Biochemist: The target is a ribbon-helix-helix domain-containing protein from Gammaproteobacteria.

Target sequence: MCELYAQEPQTSYDSTKRSIRIQGVVTSISLENKIWQILERIAADEKVTVPEFISTLYQEVIERHGSVKNLASMLRVTCLTYALNSKPLG

Starting nanobody sequence: QLQLVESGGGLVQAGGSMRLSCAASGTFFHYKIGWHRQAPGKQRELVAKIGIIFPDYDDSVKGRFTISRDNTKNTVYLQMNSLKVEDTAVYYCAAEDILRGRLDYWGQGTQVTVSS

In silico complex, binder last:
């Protein structure tokens, strides 16, 4: 969508570390600022907080694969997959 | 409260294709949305479901059916290809809470009839 790409400041590629509670455990996650921005937008659209979004996603991945080996990668792939699932098939 | 409405069912010849839609009254982020079917005289069975990113399929439909979601329309689709007479059933859309694993909501169903 055009609003997600209206500006690409150089700081969008810098990383920010955030502490997120996932399944009762506080986890430190480092992601590019642009990825945090996308997560915030998704969470707002779904009327949840970013920790709630991440926790729900974490449960789906655990159920499917038994573990989450790289949380940052999971979140980056999810942002892409979520955007692709927003397009209709027909 | 989430309301689910199925559409797209009807009559189709064996080997044909059909797409079912399940429209939700609001965001279904917290839910896996699944398609279940019930043939006459049989128990209702899961056909396919999709969470935030992963689809899952019953073995009987793998390679023929594709489930997908459109988050902007709060709609889940079931594309059914290479249909067989044994696919004849009432198809129900259902929402299962991702965190709690409970089937919370069901649609009214749509009839799919596959003729030989």
């Amino acid at each position: 969508m055009c609003e997600l790409y209206a500006q690409e400041p150089q700081t969008s590629y810098d990383s920010t570390k955030r502490s997120i509670r996932i399944q009762g455990v506080v986890t430190s996650i480092s992601l590019e600022n642009k990825i945090w921005q996308i997560l915030e937008r998704i969470a707002a659209d779904e009327k949840v907080t970013v920790p709630e979004f991440i926790s729900t996603l974490y449960q789906e991945v655990i159920e499917r694969h038994g573990s989450v080996k790289n949380l940052a990668s999971m979140l980056r792939v999810t942002c892409l997959t979520y955007a692709l699932n927003s397009k209709p098939l027909g | 409260q989430l309301q689910l409405v199925e559409s797209g069912g009807g009559l189709v010849q064996a080997g044909g294709s059909m797409r079912l839609s399940c429209a939700a009254s609001g965001t279904f982020f917290h839910y896996k949305i699944g398609w279940h079917r019930q043939a006459p005289g049989k128990q209702r069975e899961l056909v396919a479901k999709i969470g935030i990113i992963f689809p899952d399929y019953d073995d009987s439909v793998k390679g023929r059916f594709t489930i997908s979601r459109d988050n902007t329309k709060n709609t889940v689709y079931l594309q059914m290809n290479s249909l067989k007479v044994e696919d004849t059933a009432v198809y129900y859309c259902a929402a299962e809470d991702i965190l709690r694993g409970r089937l919370d909501y069901w649609g009214q169903g749509t009839q799919v009839t596959v003729s030989s």

Structural biologist: Every structure and binding outcome here is predicted, and none is measured.

Biochemist: Numbering sequentially along each chain, binder F29 in CDR1 rests against target E46, V48, F53 and T56. What does F to V at position 29 do to binding?

Structural biologist: Predicted binding becomes stronger, making this the working design. Valine keeps those partners except T56, and its backbone hydrogen-bonds to target E46, while binder T27 loses its bond there. A smaller side chain may let the loops settle closer.

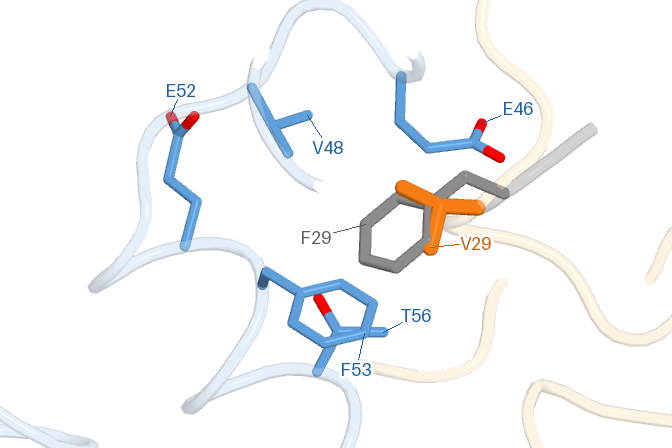
F to V at position 29 (old side chain gray, new orange), with target E46, V48, F53 and T56 in blue. Each close-up shows one of several predicted models, with close polar atoms joined by dashes; the discussion ignores those that don't recur across predictions.

Biochemist: Binder I52 in CDR2 touches target F53, T56 and L57, and its backbone bonds to E60. Would I to R at position 52 be worth keeping?

Structural biologist: No, predicted binding declines. Arginine forms a salt bridge with target E46, but binder V29 loses its bond to that residue and its contact with target F53. This largely hydrophobic patch probably suits a long, charged side chain poorly.

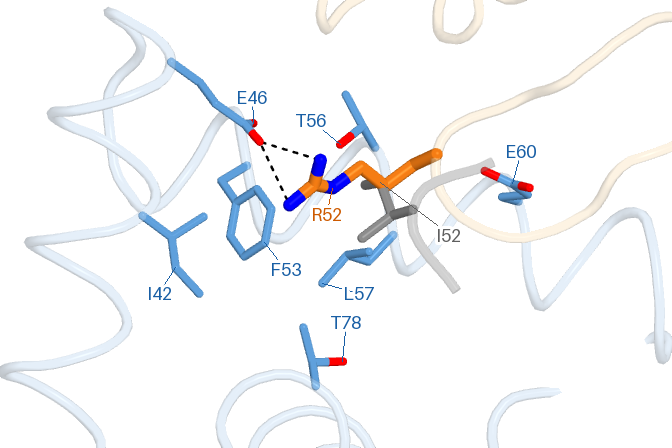
I to R at position 52, near target E46, F53 and L57.

Biochemist: Binder I53 touches target L57, T78 and T81, with a backbone bond to E60. In CDR3, I98 meets target T56, Q59 and E60, and binder L99 meets target Q59. Together, do I to Y at position 53, I to K at position 98 and L to S at position 99 help, hurt or neither?

Structural biologist: They hurt predicted binding badly, and no reliable bound arrangement emerges. Losing aliphatic packing in both loops could explain it, but the mutations cannot be separated.

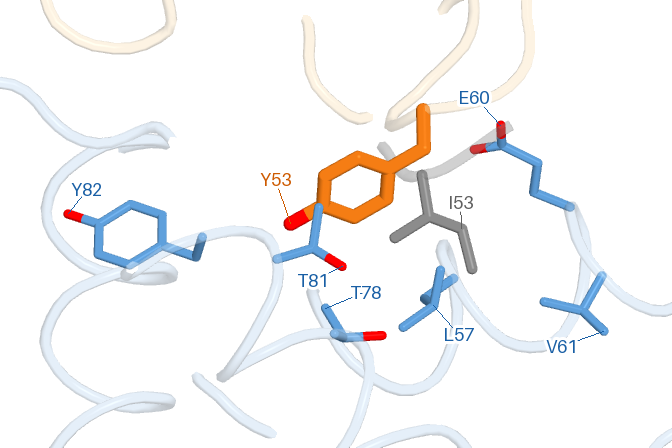
I to Y at position 53, near target L57, T78 and T81.

Biochemist: Return to binder I52, against target F53, T56 and L57. How does I to L at position 52 affect binding strength?

Structural biologist: Computed strength decreases. Leucine retains those contacts and adds target Y82, while binder I98 loses target E60. The contacts do not clearly explain the decline; perhaps isoleucine's branching fits better.

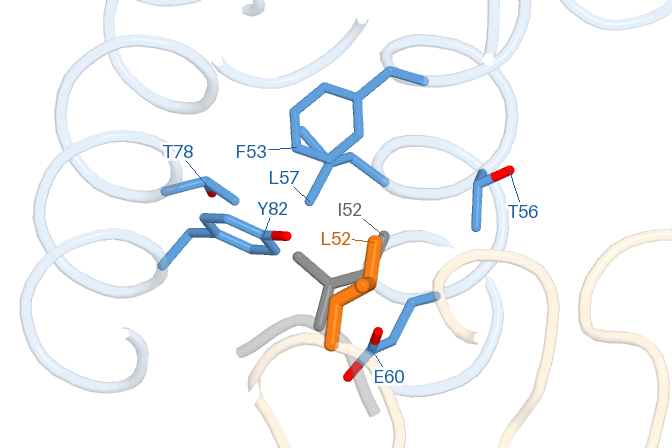
I to L at position 52, among target F53, T56, L57 and Y82.

Biochemist: Binder K32 in CDR1 forms a salt bridge with target E63. What is the effect on affinity of K to Y at position 32?

Structural biologist: Predicted affinity increases, and the mutation joins the working design. Tyrosine lies against target E60 and E63 and hydrogen-bonds to E63, though binder V29 loses its backbone bond. A ring that covers the glutamates while offering a hydroxyl plausibly outweighs the charge pair.

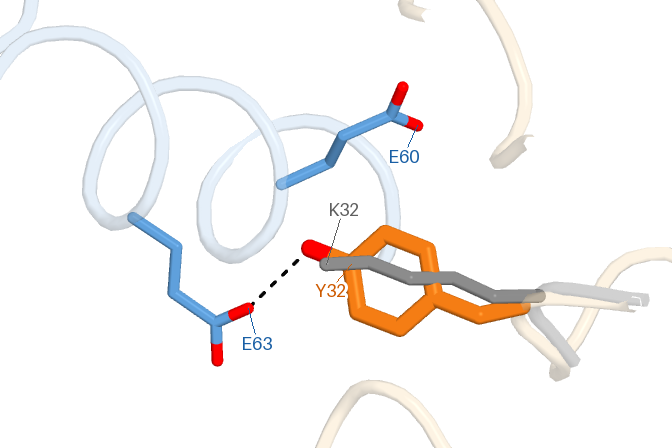
K to Y at position 32, beside target E60 and E63.

Biochemist: Binder H30 touches target V48, while binder R100 and D104 have no lasting partners. Is binding up, down or flat after H to N at position 30, R to K at position 100 and D to Y at position 104?

Structural biologist: Roughly flat in the predictions, so the working design stays. Binder N30 hydrogen-bonds to target T56 instead of touching V48, possibly an even trade. The other two positions remain unengaged.

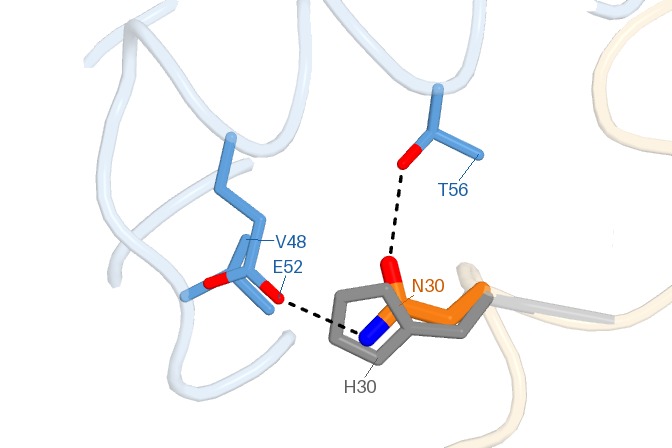
H to N at position 30, near target V48 and T56.

Biochemist: Binder V29 contacts target E46 and F53, binder G51 grazes target E60, and binder I52 sits on target F53, T56 and L57. What follows from V to H at position 29, G to H at position 51 and I to W at position 52?

Structural biologist: Modelled binding becomes much weaker, with no dependable placement of the nanobody. All three residues grow, so crowding is a reasonable guess.

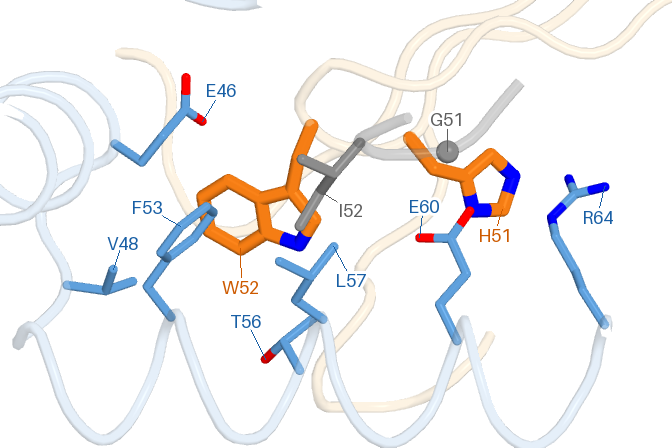
I to W at position 52 and G to H at position 51, near target F53, L57 and E60.

Biochemist: Binder T27 bonds to the backbone of target E46. Binder I52 occupies its hydrophobic patch, and binder F54 lies against target E60, V61, R64 and H65. Are T to N at position 27, I to W at position 52 and F to W at position 54 worth adopting?

Structural biologist: No, expected binding declines sharply. Binder N27 and W54 keep the old contacts, but W52 exchanges target T56 for T78, and framework N71 loses its hold on target Y82 and its backbone bond to N85. The larger rings may shift the nanobody, though no single mutation is isolated.

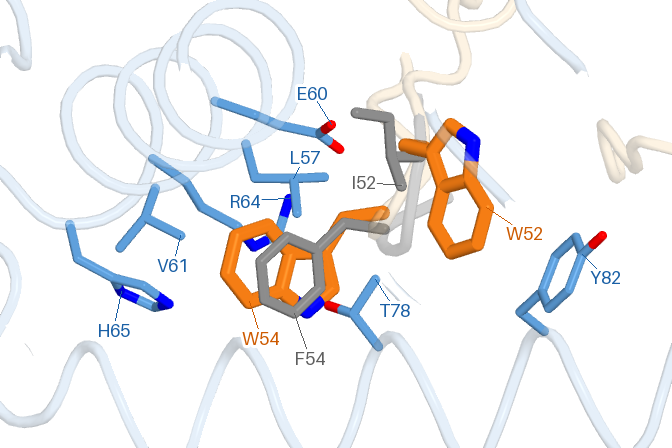
I to W at position 52 and F to W at position 54, with target L57, E60, R64 and T78.

Biochemist: Binder Y32 engages target E60 and E63, binder G51 skims target E60, and binder F54 spans target E60, V61, R64 and H65. How do you rate Y to R at position 32, G to K at position 51 and F to D at position 54?

Structural biologist: They hurt greatly in the predictions, leaving no trustworthy complex. Removing two aromatic rings while enlarging the glycine may spoil the fit around target E60.

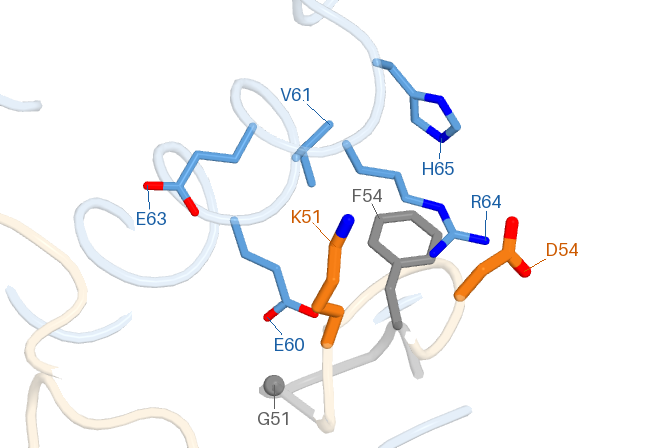
F to D at position 54 and G to K at position 51, overlaid on the working design's pose near target E60 and R64.

Biochemist: Binder L99 touches target T56 and Q59; binder E96 and G101 make no consistent contact. What impact do E to Q at position 96, L to Q at position 99 and G to K at position 101 have?

Structural biologist: Computed binding strength is essentially unaffected, so they are left out. Binder K101 gains a salt bridge to target E63, while binder Q99 keeps only target T56. These changes may be minor or may cancel.

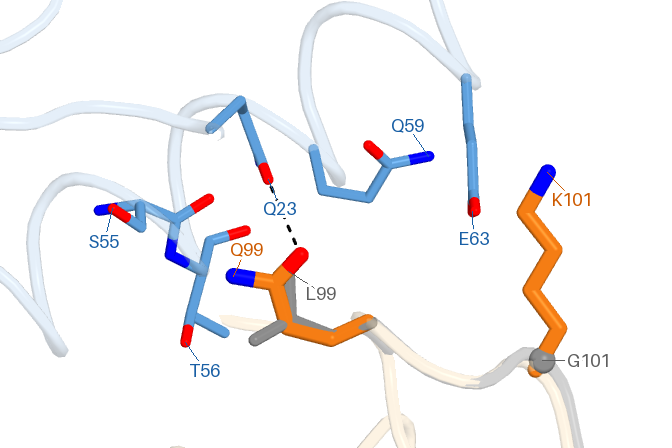
L to Q at position 99 and G to K at position 101, near target T56, Q59 and E63.

Biochemist: Does G to K at position 101 alone, replacing that unengaged glycine, alter affinity?

Structural biologist: There is no discernible effect on predicted affinity, and the working design stands. Lysine again pairs with target E63, while binder I98 loses target E60. An exposed salt bridge may barely repay the cost of displacing water.

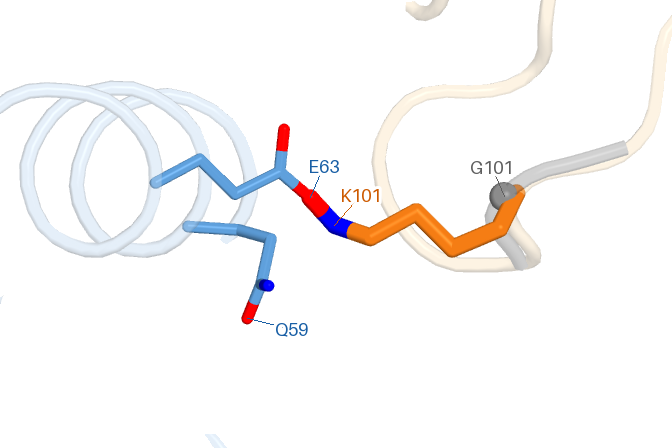
G to K at position 101, beside target Q59 and E63.

Biochemist: Binder H30 meets target V48, binder Y32 covers target E60 and E63, and binder F54 lies along target E60, V61, R64 and H65. Up, down or flat after H to T at position 30, Y to N at position 32 and F to M at position 54?

Structural biologist: Far down, by prediction, with no convincing binding geometry. Losing the aromatic surfaces is again a plausible cause, though their separate contributions are unknown.

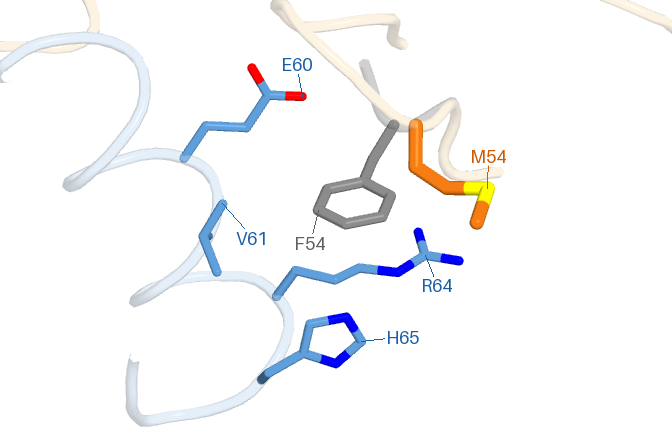
F to M at position 54, overlaid on the working design's pose beside target E60, V61, R64 and H65.

Biochemist: Binder T27 bonds to target E46's backbone, binder H30 touches target V48, and binder G101 lacks a regular partner. What happens with T to H at position 27, H to N at position 30 and G to K at position 101?

Structural biologist: Predicted binding becomes stronger, and all three enter the working design. H27 nestles against target E46 and K47, hydrogen-bonding to E46 and the backbone of D45. Binder N30 bonds to target T56, and binder K101 pairs with target E63. Those two mutations appear in earlier neutral variants, which hints at a role for histidine's polar ring, but only the combination shows the gain.

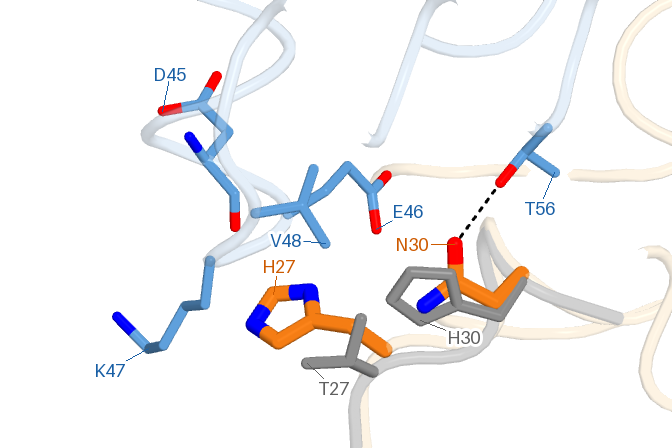
T to H at position 27 and H to N at position 30, with target D45, E46, K47 and T56.

Biochemist: Binder E96 has no stable contact with the target. Would E to D at position 96 be worth keeping?

Structural biologist: Not especially; modelled binding barely changes, so glutamate stays. Aspartate keeps the charge and also finds no partner, which probably explains the indifference.

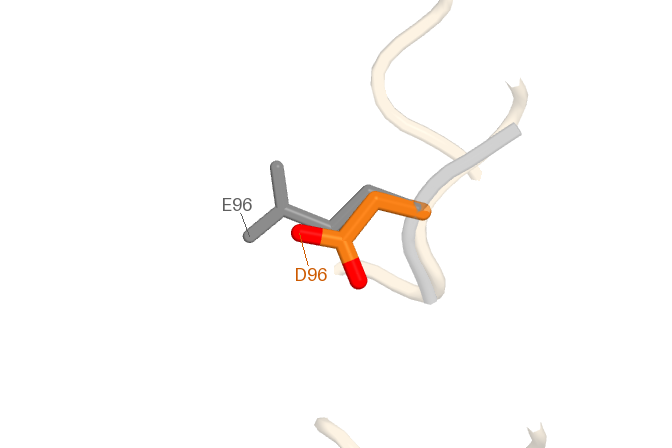
E to D at position 96, with no target residue close enough to draw.

Biochemist: Binder L99 rests on target T56 and Q59. Is L to Y at position 99 helpful, harmful or neutral?

Structural biologist: It hurts predicted binding. Tyrosine keeps both partners, reaches target Q23, and hydrogen-bonds to T56 and the backbones of S55 and T56. The contacts do not explain the loss, so a busier interface need not be a better one.

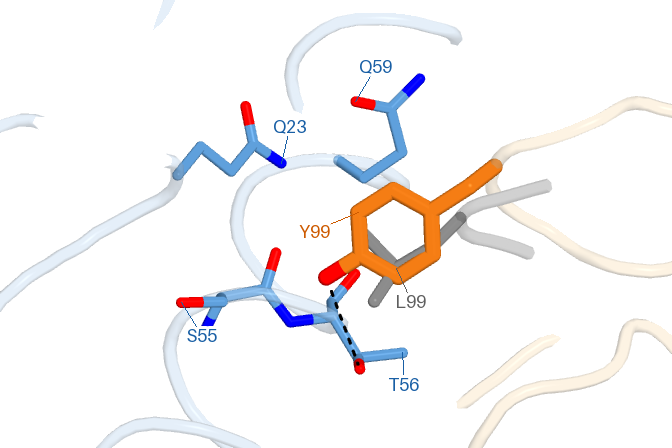
L to Y at position 99, among target Q23, S55, T56 and Q59.

Biochemist: Binder G51 only brushes target E60. What impact does G to N at position 51 have on binding strength?

Structural biologist: Computed strength decreases steeply, and the nanobody cannot be placed with confidence. Glycine may allow a close approach or a backbone shape that CDR2 needs. That would also fit the variants carrying histidine or lysine here.

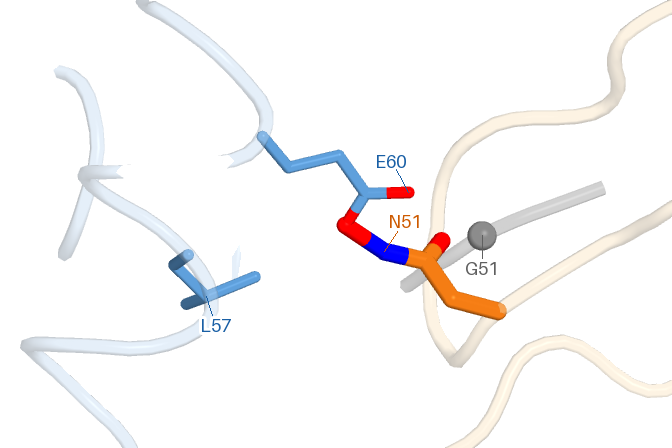
G to N at position 51, near target L57 and E60.

Biochemist: Near that glycine, binder I53 touches target L57 and bonds through its backbone to E60; binder L99 contacts target T56 and Q59. How does affinity respond to G to N at position 51, I to P at position 53 and L to G at position 99?

Structural biologist: Predicted affinity decreases greatly, without a credible bound structure. The asparagine alone could account for that. Proline also lacks a backbone hydrogen to donate, but any added harm is unresolved.

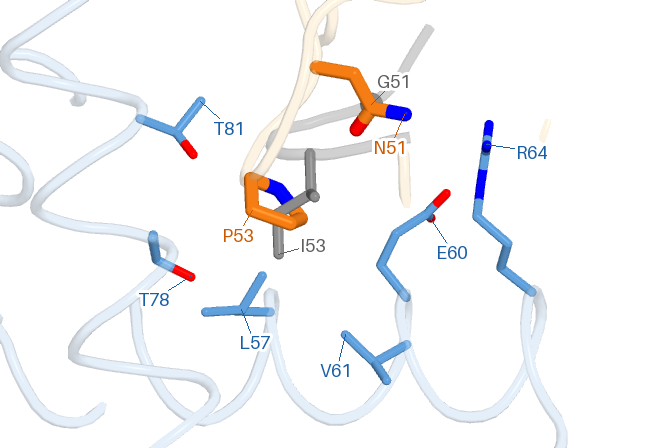
I to P at position 53 and G to N at position 51, near target L57, E60 and V61.

Biochemist: Binder D104 makes no persistent target contact. Up, down or flat after D to Y at position 104?

Structural biologist: About flat, as modelled, so it is not adopted. Tyrosine also stays unengaged, suggesting that this position lies outside the interface.

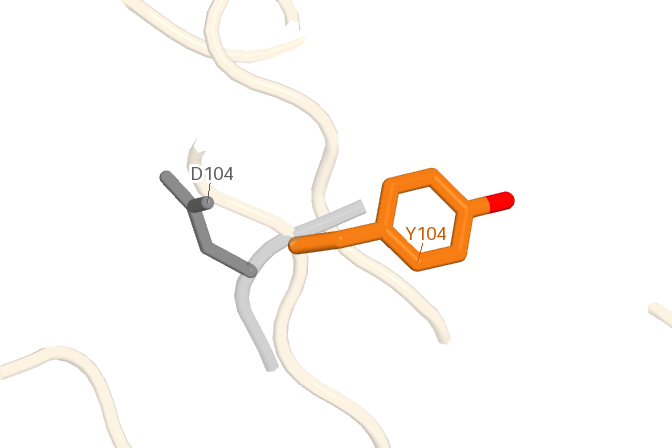
D to Y at position 104, with no target residue within drawing range.

Biochemist: Which design comes out best overall?

Structural biologist: The one combining T to H at position 27, F to V at position 29, H to N at position 30, K to Y at position 32 and G to K at position 101. Its predicted binding is far better than the starting nanobody's, with moderate confidence in the interface.

Final sequence: QLQLVESGGGLVQAGGSMRLSCAASGHFVNYYIGWHRQAPGKQRELVAKIGIIFPDYDDSVKGRFTISRDNTKNTVYLQMNSLKVEDTAVYYCAAEDILRKRLDYWGQGTQVTVSS

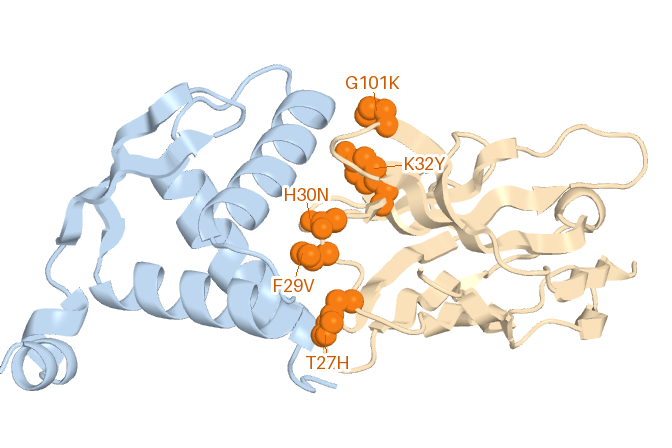
The final complex, with the target pale blue, the binder pale orange and the side chains that differ from the start as orange spheres.

Biochemist: What does this target want from a binder?

Structural biologist: The predictions favor an intact CDR2, with the backbone of binder I52, I53 and F54 bonding to target E60, their hydrophobic side chains against the target's helices, and binder D56 paired with target R64. Framework N71 adds contacts around target N85, while aliphatic binder I98 and L99 cover target T56 and Q59.

In CDR1, they favor compact valine at position 29, tyrosine at position 32 over target E60 and E63, and hydrogen-bonding H27 and N30 in combination with CDR3's K101. They argue against replacing binder G51, putting arginine or even leucine at position 52, or using tyrosine at position 99. Variants replacing binder F54 also fare badly, though always alongside other mutations. An extra salt bridge alone brings no predicted gain, so close fit appears to matter more than added charge.